# Mutating a nanobody against a Herbaspirillum antibiotic biosynthesis monooxygenase

The target, an antibiotic biosynthesis monooxygenase from an unclassified Herbaspirillum: MQKILISYSTRPERADENADLIRDVFDELRKTAPEGLRYMALRAANGQFFHFLQAPEGVEPFAQSEAFASFQWDIRTRLLAPAQRLDVTVVGSYGMTDDDS

The starting nanobody, numbered sequentially along its chain: QVQLQESGGGLEQPGGSLRLSCATSGVEFRNAVKGWYRQAPGKQRELVATFLTERRIKYADFVEGRFTISRDNAKNTVYLQMNGLRPEDTAVYYCHAFFYSFRRGETYNYWGQGTQVTVSS

A model of the two together, with the target as the first chain:
């Protein structure tokens, strides 16, 4: 399992649009229910966004996602600076995942 | 591999119509953002219309309701219906597909070879 944390800040006037695009991704995921993908997106009051994802290694988790492609298509026009992408290890988790099987 | 092939360009008079087609193959990207750009001589390539999702379409302001983008997923084909053509629509029209690789953190842009649209003045 690959675990990735992504963070960035949007231009203030583009934050709501960015959140709406993310909601479209989650609406799509609820319909497609891709195996092995776990994903949470967060918006902070200061305009920062965080994406925490777990996906099988060697898999493109969004290869079948028009909504994710659309979220990415013009993302650079919404960001104040390039997004940061970190490979991470979970130090602890509680109540955040429903899949312990 | 992804391949895009445009057709349907040609010469028209002002007020006329053309229907452009873009056949796509390499279908692992069929949910990619797909659309149309154009480039007139000496100008930058500019967006005309694109599907962001099946229900979310973006048109450039200059389209002014004259063009309609559509697609047939069974045929892996994207269309641009162009009505009310004007001399300033003269350009090479390119089919475009955008894909994001989450695994690699990279964008991919695929372009067709273009089809010429000429509107007489």
């Amino acid at each position: 399992m690959q675990k990735i944390l992504i963070s960035y800040s949007t231009r203030p006037e583009r934050a709501d649009e960015n959140a709406d695009l993310i909601r479209d991704v989650f609406d799509e995921l609820r319909k497609t229910a891709p195996e092995g993908l776990r994903y949470m997106a967060l918006r902070a009051a200061n305009g920062q966004f965080f994406h925490f994802l777990q996906a099988p290694e060697g898999v493109e988790p969004f290869a079948q996602s028009e909504a994710f492609a659309s979220f990415q298509w013009d993302i650079r026009t919404r960001l104040l600076a390039p997004a940061q992408r970190l490979d991470v290890t979970v130090v602890g988790s509680y109540g955040m995942t429903d899949d312990d099987s | 591999q992804v391949q895009l092939q445009e057709s349907g360009g040609g010469l028209e008079q002002p007020g006329g119509s053309l229907r452009l087609s873009c056949a796509t193959s390499g279908v692992e990207f069929r949910n990619a953002v797909k659309g149309w750009y154009r480039q007139a001589p000496g100008k930058q390539r500019e967006l005309v219309a694109t599907f962001l999702t099946e229900r979310r379409i973006k048109y450039a302001d200059f389209v002014e309701g004259r063009f309609t983008i559509s697609r047939d997923n069974a045929k892996n084909t994207v269309y641009l219906q162009m009505n009310g053509l004007r001399p300033e629509d003269t350009a090479v029209y390119y089919c475009h597909a955008f894909f994001y690789s989450f695994r690699r953190g990279e964008t991919y842009n695929y372009w067709g070879q273009g089809t010429q649209v000429t509107v007489s003045s």

All structures and binding effects described here came from computation rather than measurement.

## Step 1: Val33 to Asp

Changing Val33 to Asp, in the nanobody's CDR1, was predicted to make binding far worse than in the starting design. Valine had rested against the target's Ala69 and Trp73, and the mutant could not be placed with confidence. Burying a carboxylate against these nonpolar helix residues was probably costly. The starting design remained the running best.

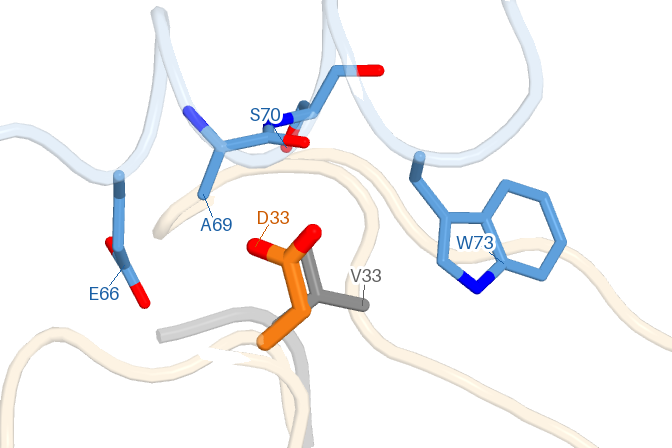
Val33 to Asp laid onto the earlier pose, with the old side chain gray, the new one orange and target Glu66, Ala69, Ser70 and Trp73 blue. Throughout, dashed lines are the polar contacts of just the one model drawn; a bond that most other predictions lack is treated as absent in the text.

## Step 2: Glu28 to His

With Glu28 mutated to His in CDR1, predicted affinity rose. Both side chains only grazed the target's Gln64, so the contacts did not explain the gain. Removing a negative charge may have suited a target surface that carries several glutamates. His28 was carried forward.

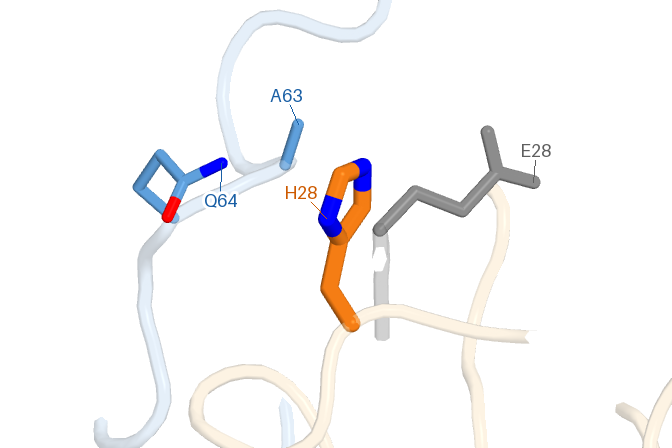
Glu28 to His beside target Ala63 and Gln64.

## Step 3: Ser101 to Lys

Mutating Ser101 to Lys in CDR3 left predicted affinity about the same. Serine had hydrogen-bonded to the target's Glu60, whereas lysine hardly reached it and formed no salt bridge. The nanobody's Arg103 also lost its packing on target Gly58. A favorable charge may have offset these losses, but the running best kept serine.

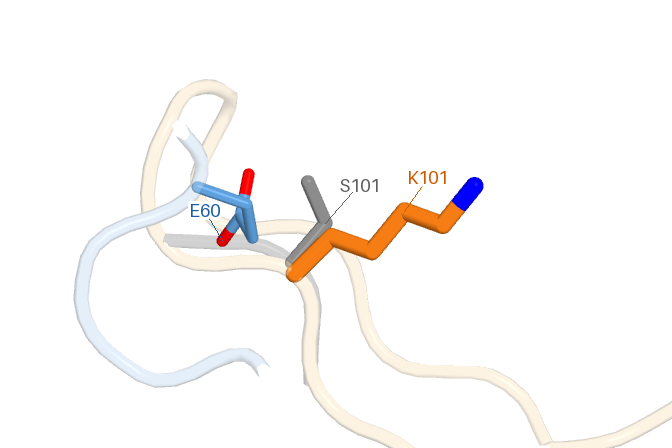
Ser101 to Lys beside target Glu60.

## Step 4: Val33 to Phe

The Val33 to Phe mutant was predicted to bind far more weakly and was discarded. In the running best, valine fitted against the target's Ala69, Ser70 and Trp73; with phenylalanine, no reliable complex emerged. The ring preserved hydrophobicity but probably needed more room than the helix allowed.

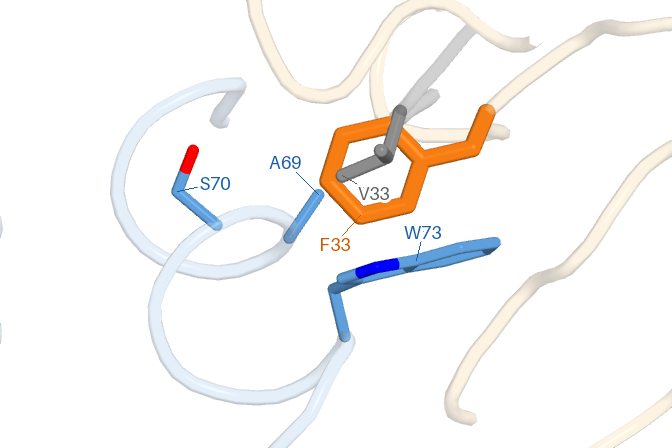
Val33 to Phe with target Ala69, Ser70 and Trp73.

## Step 5: Tyr100 to Arg

Predicted affinity fell sharply when Tyr100 was changed to Arg in CDR3. Tyrosine had packed on the target's Phe68 and Gln72, while the arginine mutant had no dependable pose. A flexible, charged chain was presumably a poor substitute for a flat ring on this surface. Tyr100 stayed.

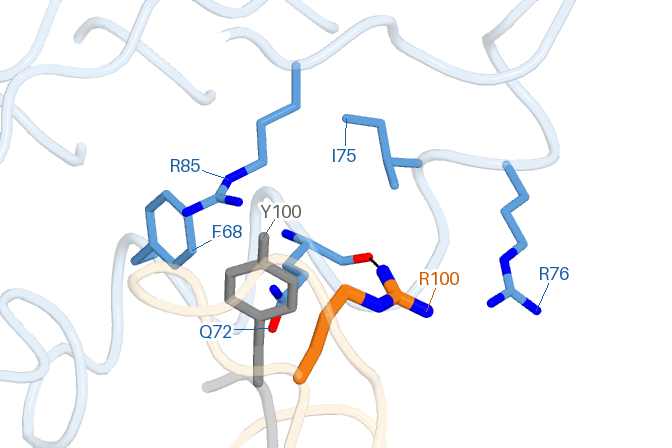
Tyr100 to Arg among target Phe68, Gln72, Ile75, Arg76 and Arg85.

## Step 6: Val33 to Trp

With Val33 mutated to Trp, the nanobody was predicted to bind far worse, and the running best stood. Valine's fit against target Ala69, Ser70 and Trp73 again gave way to an uncertain pose. Together with aspartate and phenylalanine, this suggested that the site needed a side chain both small and nonpolar.

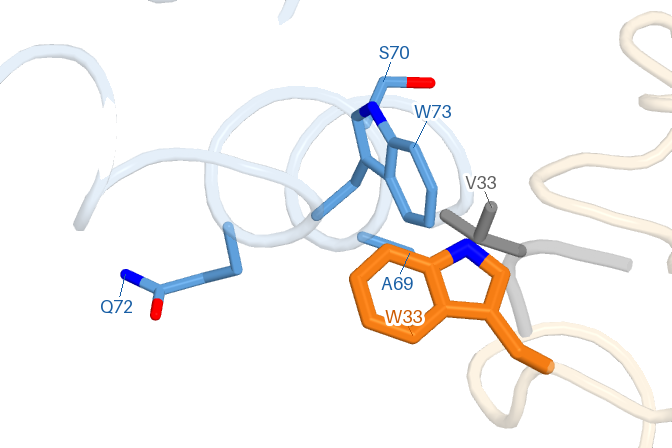
Val33 to Trp with target Ala69, Ser70, Gln72 and Trp73.

## Step 7: Arg30 to Val and Thr53 to Ile

Combining Arg30 to Val in CDR1 with Thr53 to Ile in CDR2 caused a large fall in predicted affinity. Arginine had brushed the target's Glu66 and threonine had packed on it, but the double mutant could not be positioned reliably. Both mutations put hydrocarbon where polar groups had been near an acid, though their effects could not be separated. Neither was kept.

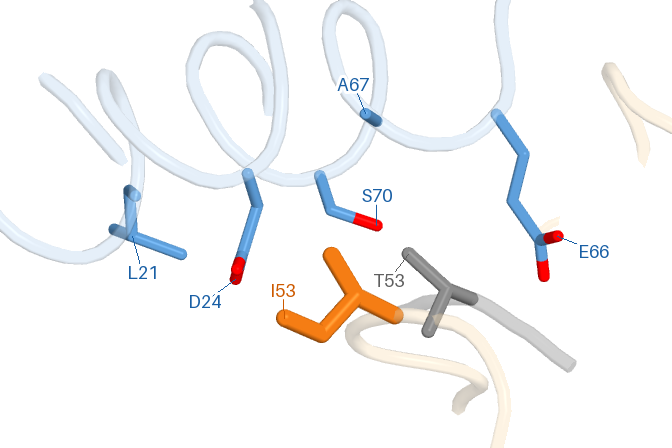
Thr53 to Ile with target Leu21, Asp24, Glu66, Ala67 and Ser70.

## Step 8: Ala32 to Glu and Val33 to Thr

The CDR1 pair Ala32 to Glu and Val33 to Thr was predicted to bind far more weakly and was dropped. Alanine had lightly touched target Glu66, and valine had packed on Ala69, Ser70 and Trp73. The mutant's placement was uncertain. Glutamate may have repelled the target's Glu66, or threonine's hydroxyl may have spoiled a nonpolar contact despite its valine-like shape.

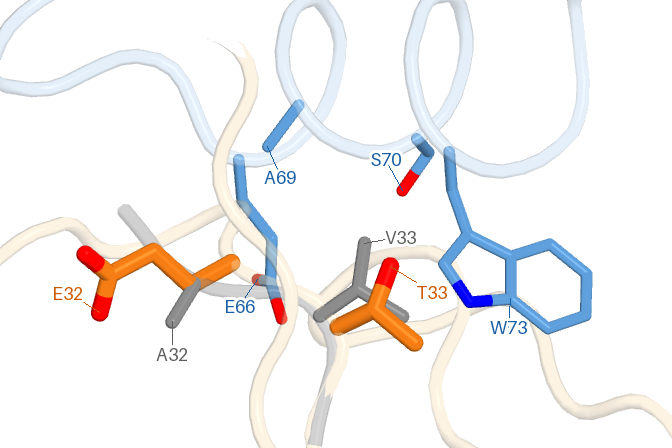
Ala32 to Glu and Val33 to Thr laid onto the earlier pose, with target Glu66, Ala69, Ser70 and Trp73.

## Step 9: Glu54 to Ala

Changing Glu54 to Ala in CDR2 lowered predicted affinity. The glutamate's backbone had hydrogen-bonded to target Glu66, which alanine only skimmed. The nanobody's Lys34 gained a hydrogen bond to target Ser70 and its Phe99 met Glu60, but its Val33 lost Ala69 and Trp73, and its Lys58 lost Trp73. These scattered changes suggested a shift in how the nanobody sat. Glu54 was retained.

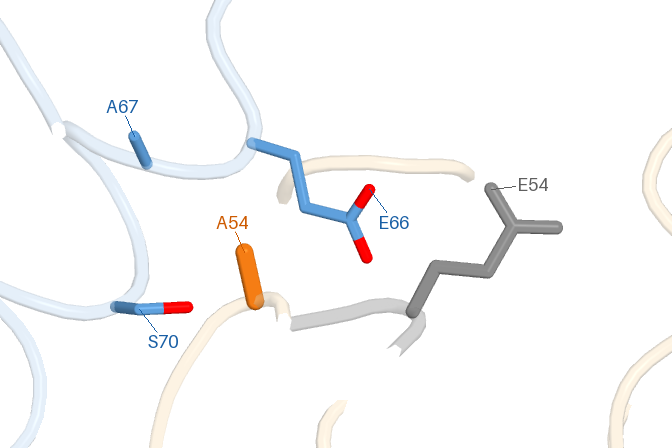
Glu54 to Ala, with the old binder laid onto the new pose, beside target Glu66, Ala67 and Ser70.

## Step 10: Leu52 to Asn and Phe102 to Val

A design carrying Leu52 to Asn in CDR2 and Phe102 to Val in CDR3 was predicted to bind worse. Asparagine hydrogen-bonded to target Ser70, as leucine's backbone had, but gave up the packing on Trp73. Valine kept phenylalanine's backbone bonds and its contacts with target Leu53, Pro61, Phe62 and Phe68, yet fell short of Ile4.

The nanobody's Lys58 also left Trp73, while its Arg103 gained bonds to target Gln2 and Glu60. Reduced hydrophobic contact at either site could have outweighed such gains. Both mutations were set aside.

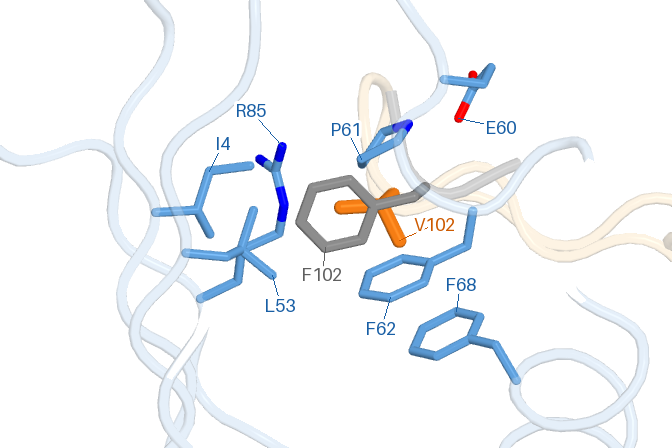
Phe102 to Val with target Ile4, Leu53, Glu60, Pro61, Phe62, Phe68 and Arg85.

## Step 11: Arg104 to Glu and Gly105 to Glu

With Arg104 to Glu and Gly105 to Glu in CDR3, the nanobody was predicted to bind more tightly. Position 104 made only glancing contact with target Glu60 before and after. Where glycine had scarcely met target Arg85, Glu105 packed against it and formed a salt bridge, and the nanobody's Phe102 now packed on Arg85 too. The new charge pair was a plausible explanation, although neither mutation was tested alone. Both joined the running best.

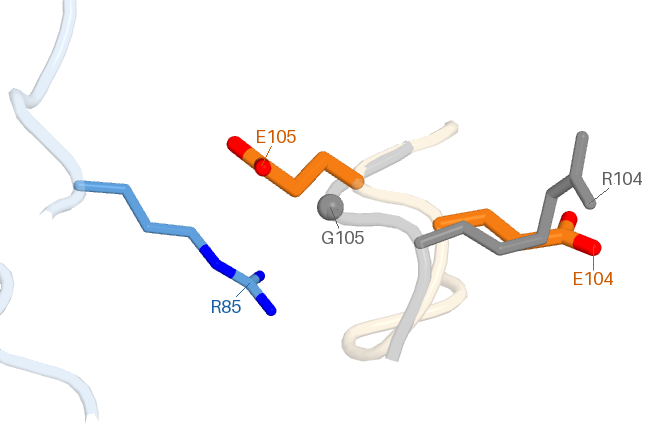
Arg104 to Glu and Gly105 to Glu with target Arg85.

## Step 12: Tyr100 to Leu

Mutating Tyr100 to Leu brought a steep drop in predicted affinity, so tyrosine stayed. The ring had lain against target Phe68 and Gln72, and leucine yielded no trustworthy pose. Since neither a charged nor an aliphatic side chain could replace it, tyrosine's flat shape, and perhaps its hydroxyl, appeared to matter.

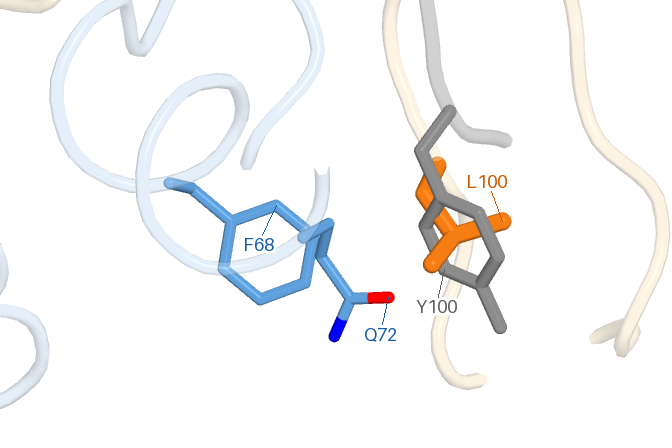
Tyr100 to Leu with target Phe68 and Gln72.

## Step 13: Thr53 to Lys

The Thr53 to Lys mutant was predicted to bind more weakly and was not kept. Threonine had lightly touched target Glu66, Ala67 and Ser70. Lysine did the same and also grazed Asp24, without forming a salt bridge to either acid. These faint contacts did not explain the loss, though a compact residue may have suited the loop better.

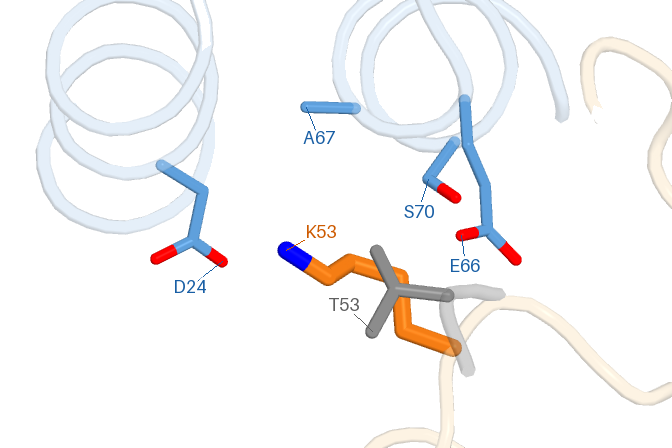
Thr53 to Lys with target Asp24, Glu66, Ala67 and Ser70.

## Step 14: Phe98 to Leu

Changing Phe98 to Leu in CDR3 made predicted binding far worse. Phenylalanine had packed on target Gln72 and Trp73. Leucine kept Trp73 but traded Gln72 for Ala69, and the nanobody's Val33 lost its own contact with Trp73. The broad ring probably supported the whole cluster around that tryptophan. The running best was unchanged.

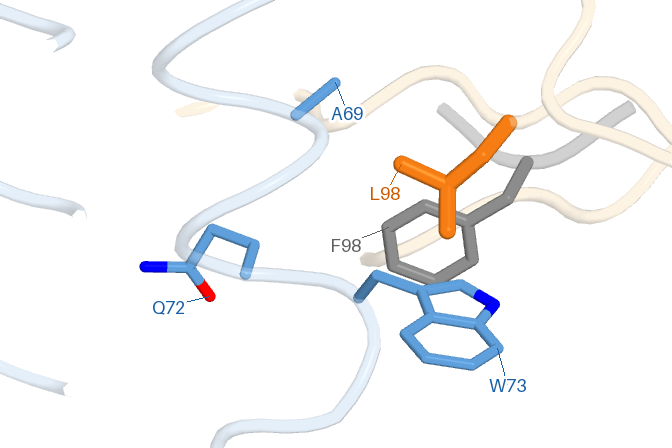
Phe98 to Leu with target Ala69, Gln72 and Trp73.

## Step 15: Ala32 to Gly

Predicted affinity rose when Ala32 was mutated to Gly. Alanine had just touched target Glu66, and glycine made no consistent contact. Target Ser70 also lost packing from the nanobody's Val33 and a backbone hydrogen bond from its Leu52. The contacts therefore did not account for the gain, although glycine's backbone freedom may have eased strain in CDR1. Gly32 was carried forward.

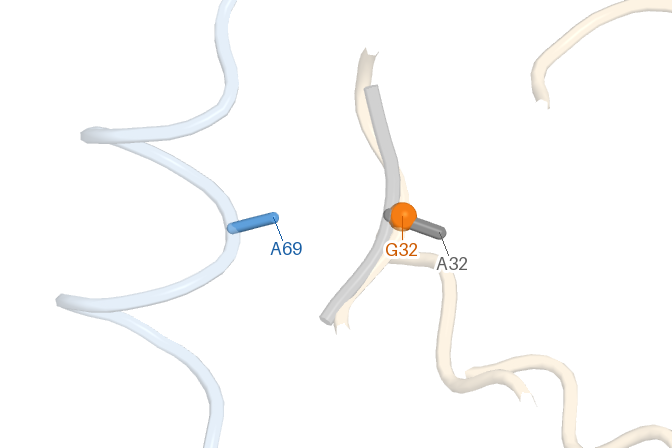
Ala32 to Gly near target Ala69.

## Step 16: Arg30 to Asn and Thr53 to Leu

Together, Arg30 to Asn and Thr53 to Leu were predicted to make binding far weaker. Position 30 stayed in faint contact with target Gln64 and Glu66. Threonine had packed on Glu66 alone, while leucine also pressed on Asp24, Ala67 and Ser70. The nanobody's Glu54 and Phe98 gained contacts, and its Asn31 lost packing on target Ala63.

Leucine may have crowded a largely polar patch, consistent with the other enlargements at position 53, but losing arginine could also have contributed. Neither mutation was adopted.

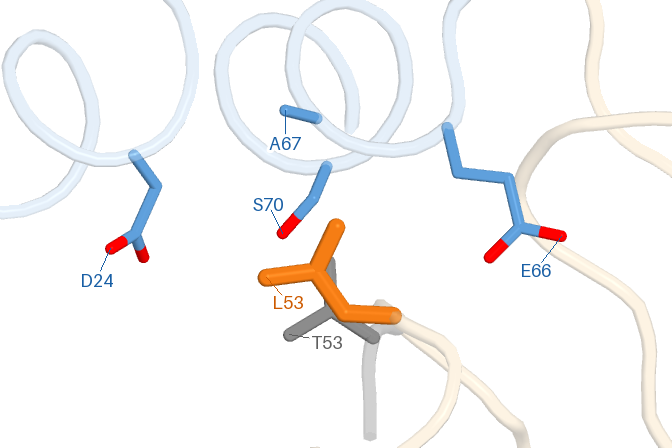
Thr53 to Leu with target Asp24, Glu66, Ala67 and Ser70.

## Step 17: Phe102 to Leu

With Phe102 changed to Leu, predicted affinity fell. Phenylalanine had packed on target Ile4, Ile6, Leu53, Pro61, Phe62, Phe68 and Arg85. Leucine preserved the backbone hydrogen bonds to Glu60 and Arg85 but packed only on Phe62, and the nanobody's Asn31 lost hold of target Ala63. Like valine, leucine seemed too small to fill this hydrophobic pocket. Phe102 remained.

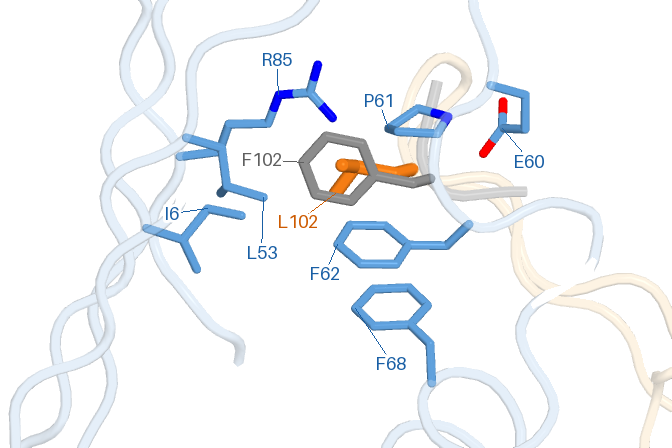
Phe102 to Leu with target Ile6, Leu53, Glu60, Pro61, Phe62, Phe68 and Arg85.

## Step 18: Glu54 to Gly

The Glu54 to Gly mutant was predicted to bind worse and was discarded. Neither residue contacted the target consistently. The nanobody's Arg56 lost packing on target Leu21, while its Val33, Leu47 and Thr53 gained contacts with Ser70, Trp73 and Ala67, respectively. As with alanine, the effect looked indirect, perhaps because glutamate helped hold CDR2 in shape.

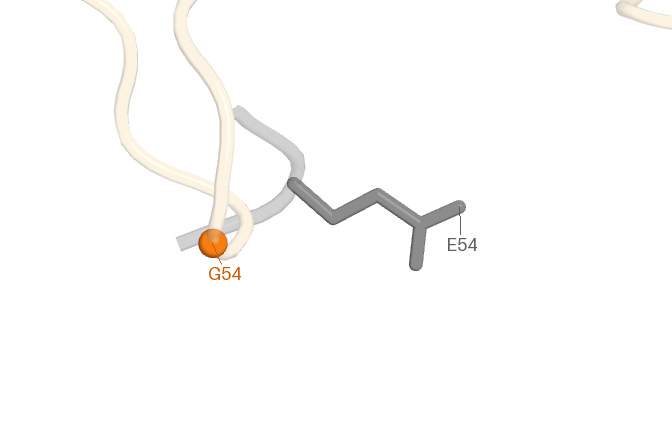
Glu54 to Gly, with the old binder laid onto the new pose and no target residue close enough to draw.

## Step 19: Asn31 to Ala

Mutating Asn31 to Ala in CDR1 gave a design predicted to bind better. Asparagine had hydrogen-bonded to the backbone of target Ala63 and packed on Ala63, Gln64 and Ser65. Alanine kept only the packing on Gln64 and Ser65. Contacts alone did not explain the gain, but the hydrogen bond may not have repaid the cost of stripping water from the amide. Ala31 entered the running best.

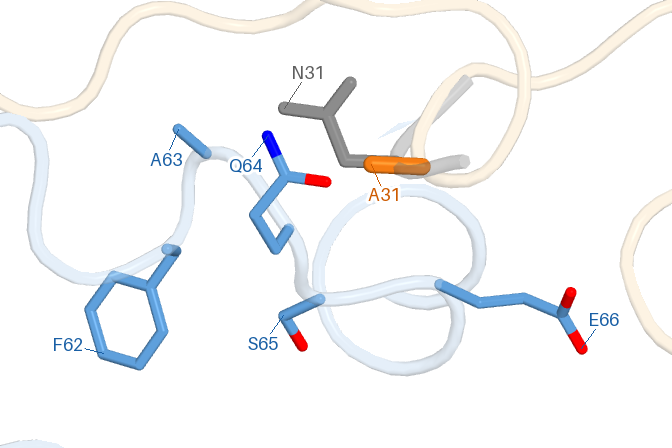
Asn31 to Ala with target Phe62, Ala63, Gln64, Ser65 and Glu66.

## The final design and what the target favors

The best design overall combined Glu28 to His, Asn31 to Ala, Ala32 to Gly, Arg104 to Glu and Gly105 to Glu. It had a confidently modelled interface and was predicted to bind far more tightly than the starting nanobody.

Its sequence: QVQLQESGGGLEQPGGSLRLSCATSGVHFRAGVKGWYRQAPGKQRELVATFLTERRIKYADFVEGRFTISRDNAKNTVYLQMNGLRPEDTAVYYCHAFFYSFREEETYNYWGQGTQVTVSS

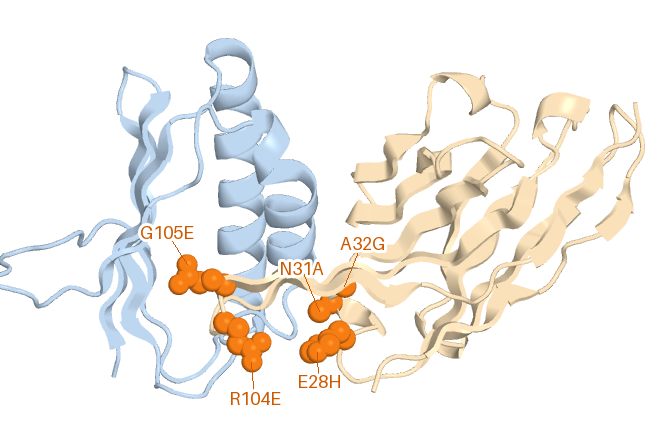
The whole final complex, with the target pale blue, the nanobody pale orange and side chains that differ from the start as orange spheres.

The predictions favored aromatic side chains at three CDR3 positions. Phe102 filled the target pocket lined by Ile4, Ile6, Leu53, Pro61, Phe62 and Phe68, Tyr100 covered Phe68 and Gln72, and Phe98 met Gln72 and Trp73. The nanobody's Val33, Thr50, Leu52 and Lys58 also packed on Trp73, with position 33 preferring a small, nonpolar side chain.

Around this core, the modelled interface paired opposite charges: the nanobody's Glu105 with target Arg85, Arg71 with Glu66, Arg55 with Asp24, and Arg56 with Glu17 and Asp74. Of these pairs, only the first arose directly from a mutation, and the three nanobody arginines went untested. In CDR1, the predictions favored histidine at 28 and very small residues at 31 and 32.

They argued against replacing the three CDR3 rings with nonaromatic side chains, adding bulk or charge at 33, enlarging Thr53 or trimming Glu54. Extra contacts were no guarantee of higher predicted affinity, and the favored designs left the aromatic core intact while changing its edges.